Minibinder mutations against cytochrome c-552

The target was cytochrome c-552 from Gammaproteobacteria.

Target sequence: MQKVVAERKQSINDLKIKVEDQLVHAHFEAKAALDAGATEAEMKPIQDDIRHAQWRWDLAIASHGIHMHAPEEGLRMLGTAMDKAADARTKLARLLATKGITHEIEIPDISTKEKAQQAIGLNMEQIKAEKQDFIKTVIPQWEEQARKNGLLSQ

Starting binder sequence: SKYPLFFKVLSKYAKKGLAEEVLDFVEHIAEKYGVGPFQVVSVLENFTEEEIIKLIDNFIEENR

Predicted starting complex, target first:
């Protein structure tokens, strides 16, 4: 029993790493497509896939309880994230080829702990600032609109 | 311990095999208001458990 639980946790962590790798590639490939002149219409289905995958990966990182109480749902979420990221990359490979780009898109060196920590640190400060603005300005508007639309009790 | 109410609700839907529907609900709101999904989760922490369940159930029913 304890051995099976430990093996399931290791499988979930391995899948998190694999999904992260796919998302890193998808993000840089999407940037390359935009730089090559991809339109909003061409990018929308790709960006939808990336958002769906990113949300699930972010949730899997944040949610310790779901992996302990519903591990099969956790694996399903990460499986969906993998499917969405792979689908985005397939679309990106085809789109890049239509723009004359048939080589692999180079990923910046983020493999060292120091470089990864620097990149993460800059993103966290921006995310923190965006959260504070959202809390102060958007939340009251959303709550009021939800009540007016009958989604919340009066 | 962050977002305890949301993860409590998510666990209830996960036991029913409906975790993906909760994730879709959060992203639907996030896309509608141009915010990140964890910003939506932060708003949901200000609601009651019953209100969150009503919002999710309504979303699921409308997208059946």
């Amino acid at each position: 029993m304890q051995k099976v639980v430990a093996e399931r946790k290791q499988s979930i962590n391995d899948l998190k790493i694999k999904v992260e790798d796919q998302l890193v590639h998808a993000h840089f490939e999407a940037k390359a497509a935009l730089d090559a002149g991809a339109t909003e219409a061409e990018m929308k289905p790709i960006q939808d896939d990336i958002r769906h995958a990113q949300w699930r990966w972010d949730l899997a990182i944040a949610s310790h309880g779901i992996h302990m109480h519903a591990p099969e749902e956790g694996l399903r979420m990460l499986g969906t994230a993998m499917d969405k990221a792979a689908d985005a990359r397939t679309k990106l490979a085809r789109l890049l080829a239509t723009k004359g780009i048939t080589h692999e898109i180079e990923i910046p060196d983020i493999s060292t702990k120091e470089k990864a920590q620097q990149a993460i640190g800059l993103n966290m400060e921006q995310i923190k600032a965006e959260k504070q603005d959202f809390i102060k300005t958007v939340i009251p508007q959303w709550e009021e609109q939800a009540r007016k639309n009958g989604l919340l009790s009066q | 311990s962050k977002y305890p109410l949301f993860f409590k609700v998510l666990s209830k839907y996960a036991k029913k095999g409906l975790a993906e529907e909760v994730l879709d609900f959060v992203e639907h709101i996030a896309e509608k208001y141009g915010v990140g999904p964890f910003q939506v989760v932060s708003v949901l922490e200000n609601f009651t458990e019953e209100e969150i369940i009503k919002l999710i159930d309504n979303f699921i029913e409308e997208n059946r």

All structures and binding effects described here were computed, not measured.

Step 1. Ala19Leu+Tyr33Lys changed binder helix 2, where Ala19 made a backbone hydrogen bond to target Glu73 and Tyr33 lay against target Trp142. The pair was predicted to stabilize the complex, and this design became the reference, the basis for further mutation and comparison until replaced. Leu19 kept the bond and reached target Ile66 and Met77, while Lys33 met target Phe134 and Val138. Extra nonpolar burial may have helped, though neither mutation was tested alone.

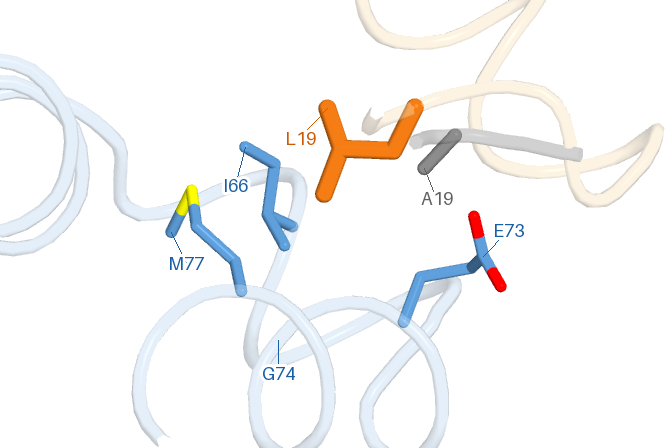
Ala19Leu (old side chain gray, new orange) beside target Ile66, Glu73 and Met77 (blue). Throughout, dashed lines are the polar contacts of just the one model drawn; only those that persist from model to model count as bonds in the text.

Step 2. Phe7Tyr+Leu10Phe+Lys54Gln altered helices 1 and 4. Phe7 had rested on target Leu59, Ala62 and Ser63, Leu10 had met target Leu59 and Ile66, and Lys54 had grazed target Ser153. The variant was expected to be a much weaker binder. It could not be placed reliably, perhaps because the patch around target Leu59 had no room for an added hydroxyl or ring.

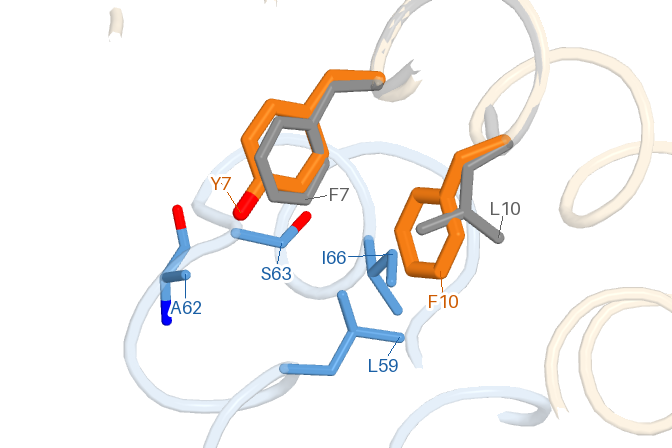
Phe7Tyr+Leu10Phe, overlaid on the reference pose, with target Leu59, Ala62, Ser63 and Ile66.

Step 3. Ser42Asp+Val43Met fell in helix 3, where Ser42 had no lasting partner and Val43 touched target Ile139. Predicted stability was essentially unchanged, so the reference stayed. Asp42 formed a salt bridge with target Lys131, and Met43 spread across target Phe134, Ile139 and Trp142. Why these additions brought no benefit was unclear.

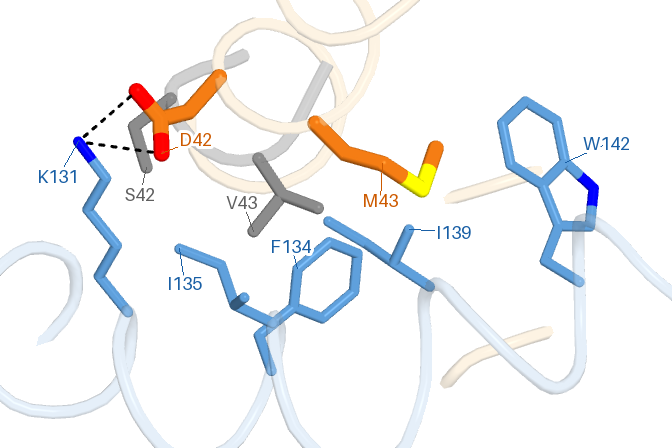
Ser42Asp+Val43Met near target Lys131, Phe134, Ile139 and Trp142.

Step 4. In helix 4, Glu51Pro+Asn58Tyr replaced a glutamate that brushed target Leu152 and an asparagine without a consistent contact. The mutations were predicted to destabilize the complex greatly. Pro51 nevertheless met target Leu151 and Leu152, and binder Leu44 gained target Trp142. The contacts did not explain the loss, although proline, lacking a backbone amide hydrogen, can disturb a helix.

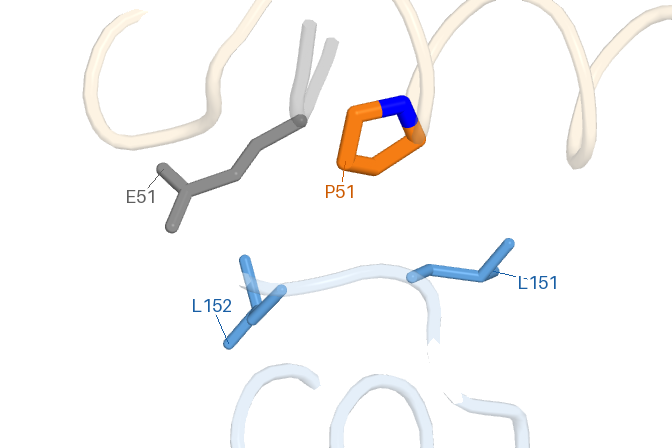
Glu51Pro beside target Leu151 and Leu152.

Step 5. Glu20Leu+Val40Asn+Glu50Asp spanned helices 2 to 4. Only Glu20 had steady partners, forming a salt bridge with target Arg56 and a hydrogen bond with target Thr80. A far weaker binder was expected. No dependable binding geometry emerged. Leucine could make neither polar interaction, a plausible cause, though the other mutations may have contributed.

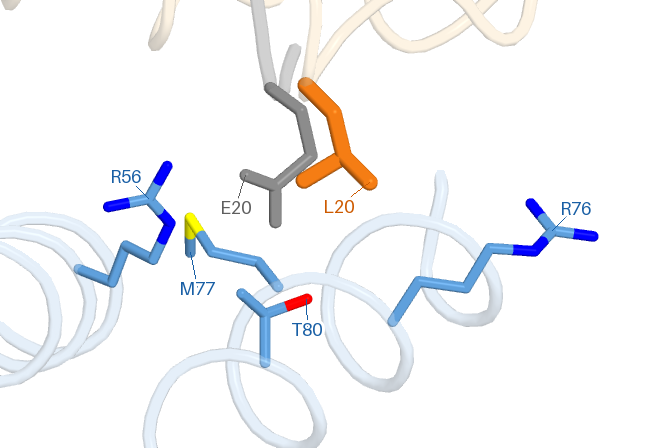
Glu20Leu among target Arg56, Arg76, Met77 and Thr80.

Step 6. Lys15His+Gly17His affected helix 1 and the following loop, where Lys15 leaned on target His69 and Gly17 skimmed target Glu73. Expected to be a stronger binder, this design became the reference. His15 held no persistent contact and His17 only grazed target Glu73 and Arg76, so the interface offered no clear explanation.

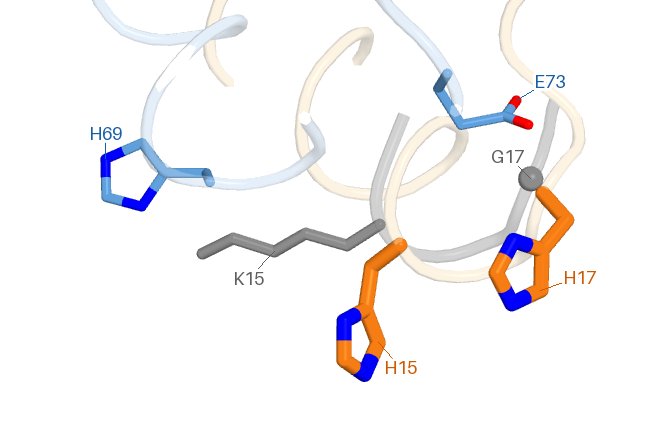
Lys15His+Gly17His near target His69 and Glu73.

Step 7. Phe7Met+Pro37Trp replaced the helix 1 ring lying on target Leu59, Ala62 and Ser63 and the helix 3 proline against target Trp55. Together they were predicted to destabilize the complex severely. The binder's position became uncertain. Either losing the ring or crowding target Trp55 could have been responsible.

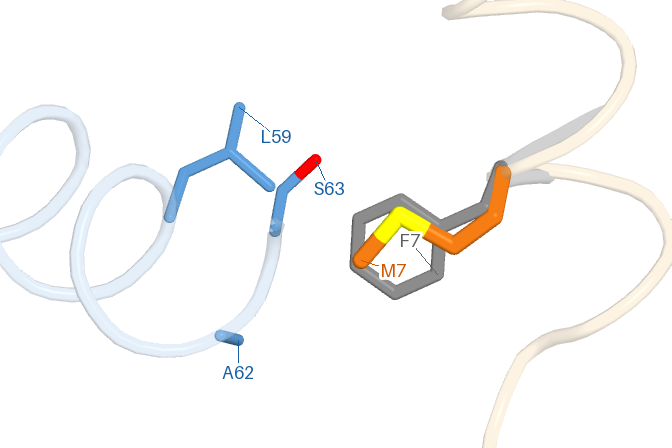
Phe7Met beside target Leu59, Ala62 and Ser63.

Step 8. Glu20Asn+Ile29Val changed helix 2. Glu20 had paired with target Arg56, touched target Arg76 and hydrogen-bonded to the target's Thr80 and Met77 backbone, while Ile29 had met target Trp142. The design was expected to be a weaker binder. Asn20 hydrogen-bonded to target Arg56 and Thr80, Val29 touched target Trp142 and Leu151, and binder Phe47 lost target Trp142. Trading a salt bridge for a neutral hydrogen bond probably contributed.

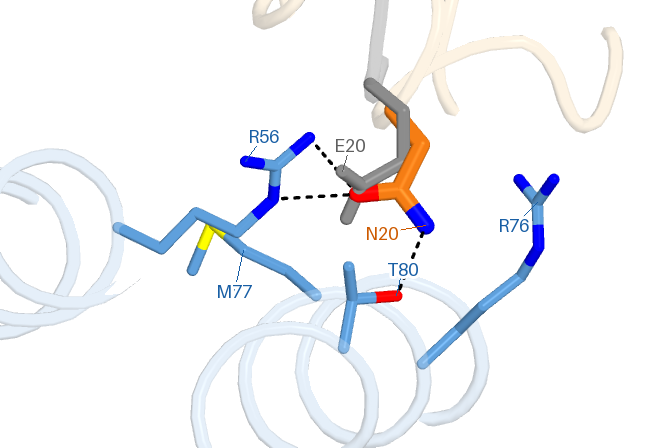
Glu20Asn with target Arg56, Arg76, Met77 and Thr80.

Step 9. Leu23Glu+Glu31Tyr+Val41Gln involved helices 2 and 3. Leu23 had nestled among target Trp55, Arg56, Leu59 and Met77, Glu31 had hydrogen-bonded to target His52, and Val41 had brushed target Trp55. The set was predicted to destabilize the complex sharply. No trustworthy arrangement was found, and placing a charge in the largely nonpolar site of Leu23 seemed the likeliest cause.

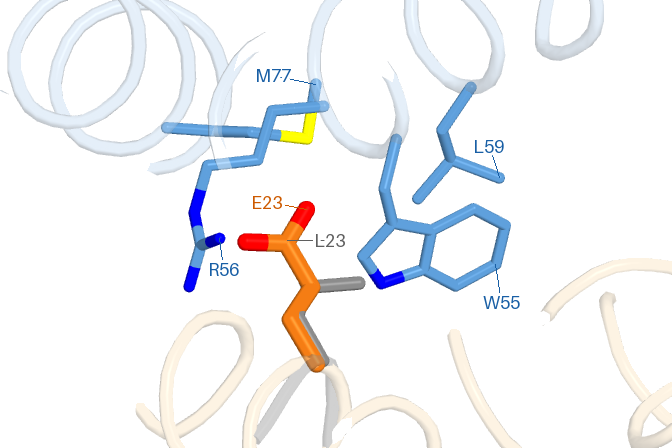
Leu23Glu, overlaid on the reference pose, with target Trp55, Arg56, Leu59 and Met77.

Step 10. Glu20Trp+Lys33Tyr+Val43Leu replaced the glutamate bonded to target Arg56, Met77 and Thr80, plus a lysine and a valine on the patch around target Phe134 and Trp142. The result was expected to be a much weaker binder. Its contacts could not be assigned reliably. Tyr33 had been present at the start and Val43Leu was conservative, so suspicion fell mainly on the bulky, uncharged Trp20.

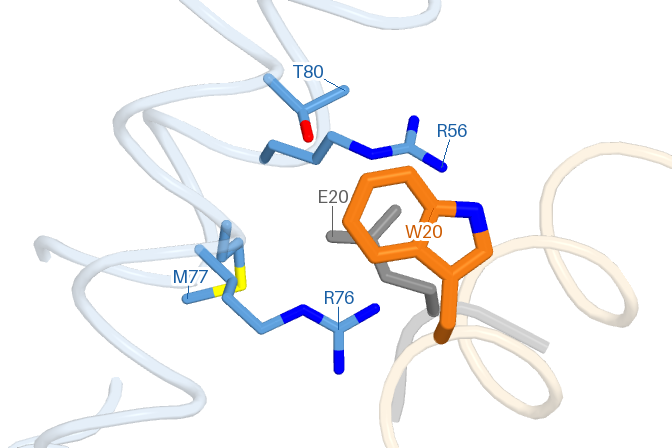
Glu20Trp beside target Arg56, Arg76, Met77 and Thr80.

Step 11. Glu20Gln+His28Gln exchanged that same partner of target Arg56 and a helix 2 histidine with no regular contact. This pair was predicted to destabilize the complex greatly. Gln20 only skimmed target Arg56, Glu73, Arg76 and Thr80, Gln28 stayed unengaged, and binder His15 gained target His69. Because glutamine is about the size of glutamate, the result pointed to a need for negative charge at position 20.

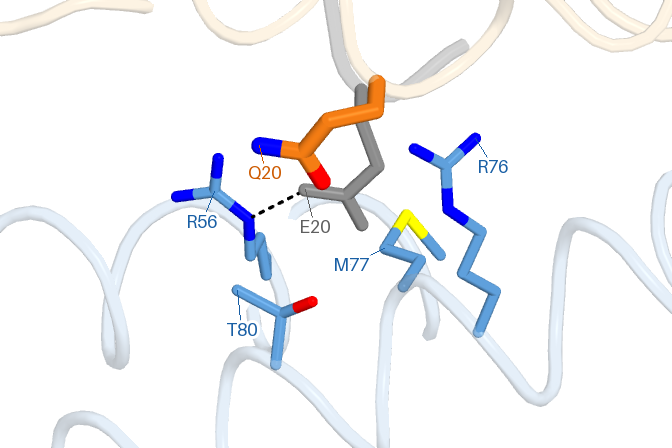
Glu20Gln near target Arg56, Arg76, Met77 and Thr80.

Step 12. His17Tyr+Pro37Phe changed a loop residue lightly touching target Glu73 and Arg76 and the proline resting on target Trp55. The expectation was a far weaker binder. As in step 7, an aromatic residue at position 37 came with an uncertain placement. That suggested limited room or a structural role for proline, though neither step isolated it.

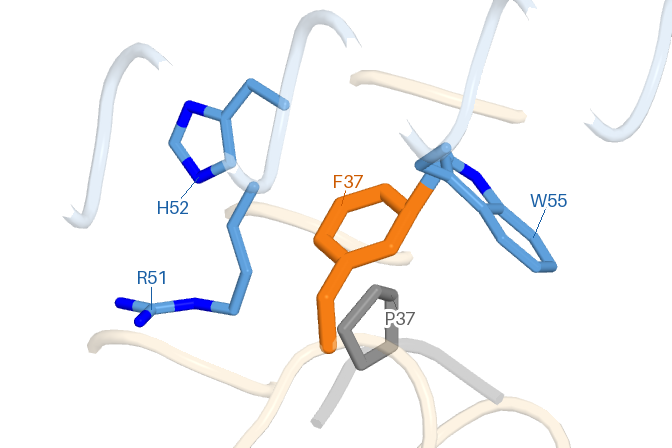
Pro37Phe beside target Arg51, His52 and Trp55.

Step 13. Glu31Asp+Lys54Phe altered helix 2, where Glu31 hydrogen-bonded to target His52, and helix 4, where Lys54 just reached target Asn149. The mutations were predicted to stabilize the complex and entered the reference. Asp31 kept the bond and formed a salt bridge with target Arg51, despite the nearby negative charge of target Asp48. Phe54 lay against target Asn149 and Leu151. Either could have helped, and other contacts also shifted: binder Glu27 gained a hydrogen bond to target Trp55, while helix 1 lost some packing.

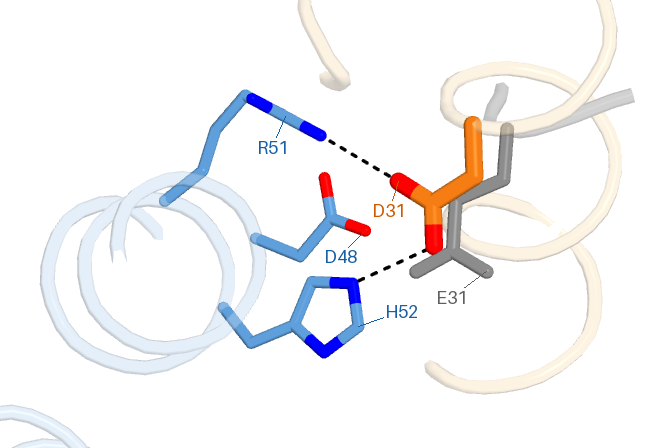
Glu31Asp among target Asp48, Arg51 and His52.

Step 14. Gln39Arg+Phe54Trp replaced a helix 3 glutamine hydrogen-bonded to the backbone of target Ile127 and Glu130, and the ring on target Asn149 and Leu151. The variant was expected to be a weaker binder. Arg39 touched target Met124 and Ile127 without those bonds, and Trp54 extended to target Gln145 and Ala146. Lost hydrogen bonds, including that from binder Lys33 to target Gln141, may have outweighed the broader packing.

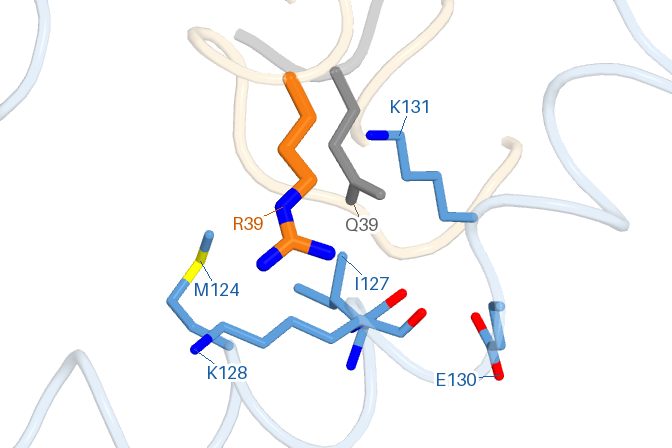
Gln39Arg near target Met124, Ile127 and Glu130.

Step 15. His17Gly+Val43Pro changed the loop histidine grazing target Glu73 and the valine against target Phe134, Ile135, Ile139 and Trp142. Binding was predicted to stay about level, and neither mutation was adopted at this step. Gly17 still brushed target Glu73, while Pro43 retained only target Phe134 and Ile139. As in step 3, the extent of packing at position 43 seemed to matter little.

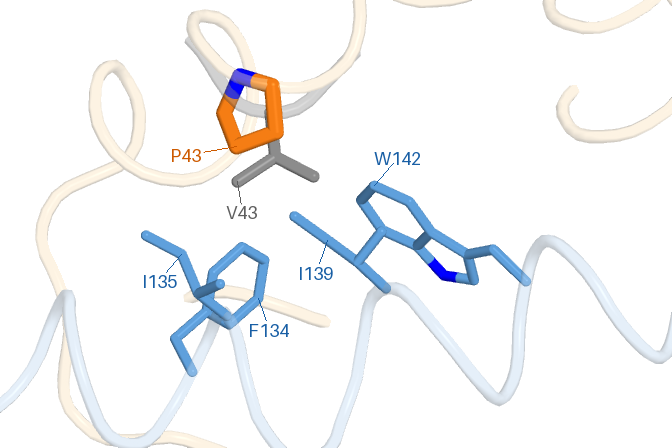
Val43Pro with target Phe134, Ile135, Ile139 and Trp142.

Step 16. Glu27Asp+Lys32Glu+Val43Pro combined that valine replacement with mutations in helix 2. Glu27 had touched target His52, hydrogen-bonded to target Trp55 and formed a salt bridge with target Arg56, whereas Lys32 had no stable partner. The combination was predicted to stabilize the complex and became the reference. Asp27 preserved those interactions, Glu32 remained unengaged, Pro43 met target Phe134 and Ile139, and binder Phe25 gained target Trp142. A closer fit from the shorter acid or the added negative charge might have helped, but their effects were not separated.

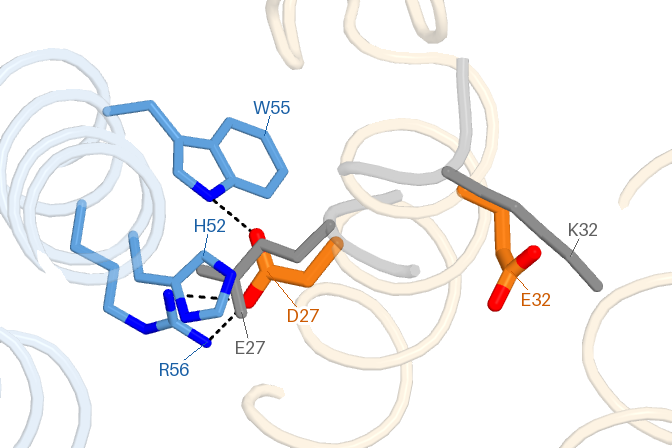
Glu27Asp+Lys32Glu with target His52, Trp55 and Arg56.

Step 17. Leu18Phe+Glu21Phe lay early in helix 2, where Leu18 made a backbone hydrogen bond to target Glu73 and Glu21 skimmed target Arg76. A much weaker binder was expected. Phe18 lost the bond, Phe21 found no lasting partner, and the binder shifted. Binder Glu20 also lost its bond to target Thr80, and binder Leu23 left target Leu59, suggesting that the added rings had unseated the helix.

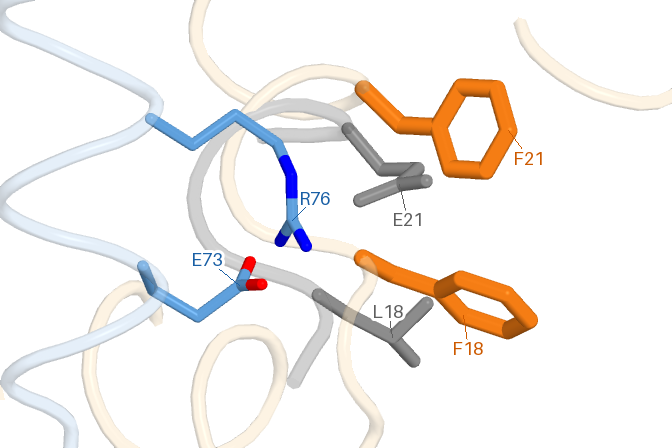
Leu18Phe+Glu21Phe near target Glu73 and Arg76.

The best design came from step 16 and was expected to be a far stronger binder than the start. It carried Lys15His+Gly17His+Ala19Leu+Glu27Asp+Glu31Asp+Lys32Glu+Tyr33Lys+Val43Pro+Lys54Phe.

Final binder sequence: SKYPLFFKVLSKYAHKHLLEEVLDFVDHIADEKGVGPFQVVSPLENFTEEEIIFLIDNFIEENR

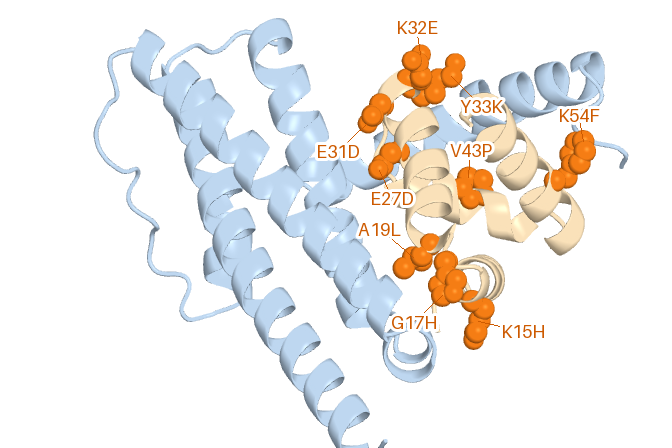
The final complex, with the target pale blue, the binder pale orange and side chains differing from the start as orange spheres.

The predictions favored an interface carried by acidic and nonpolar side chains on binder helix 2. Binder Glu20, Asp24 and Asp27 paired with target Arg56, and binder Asp31 with target Arg51. Binder Leu19 and Leu23, supported by Phe7, Pro37 and Phe38, covered the nonpolar surface of target Trp55, Leu59, Ile66 and Met77. Hydrophobic binder residues, including Phe25, Ile29, Phe47 and Phe54, met the stretch containing target Phe134, Ile139, Trp142 and Leu151.

The predictions disfavored designs with an uncharged residue at binder position 20, a charge at 23, a replacement for Phe7, an aromatic ring at 37, or rings at both 18 and 21. Each came with other mutations, so individual blame remained an inference. Added contacts alone did not reliably improve predicted binding.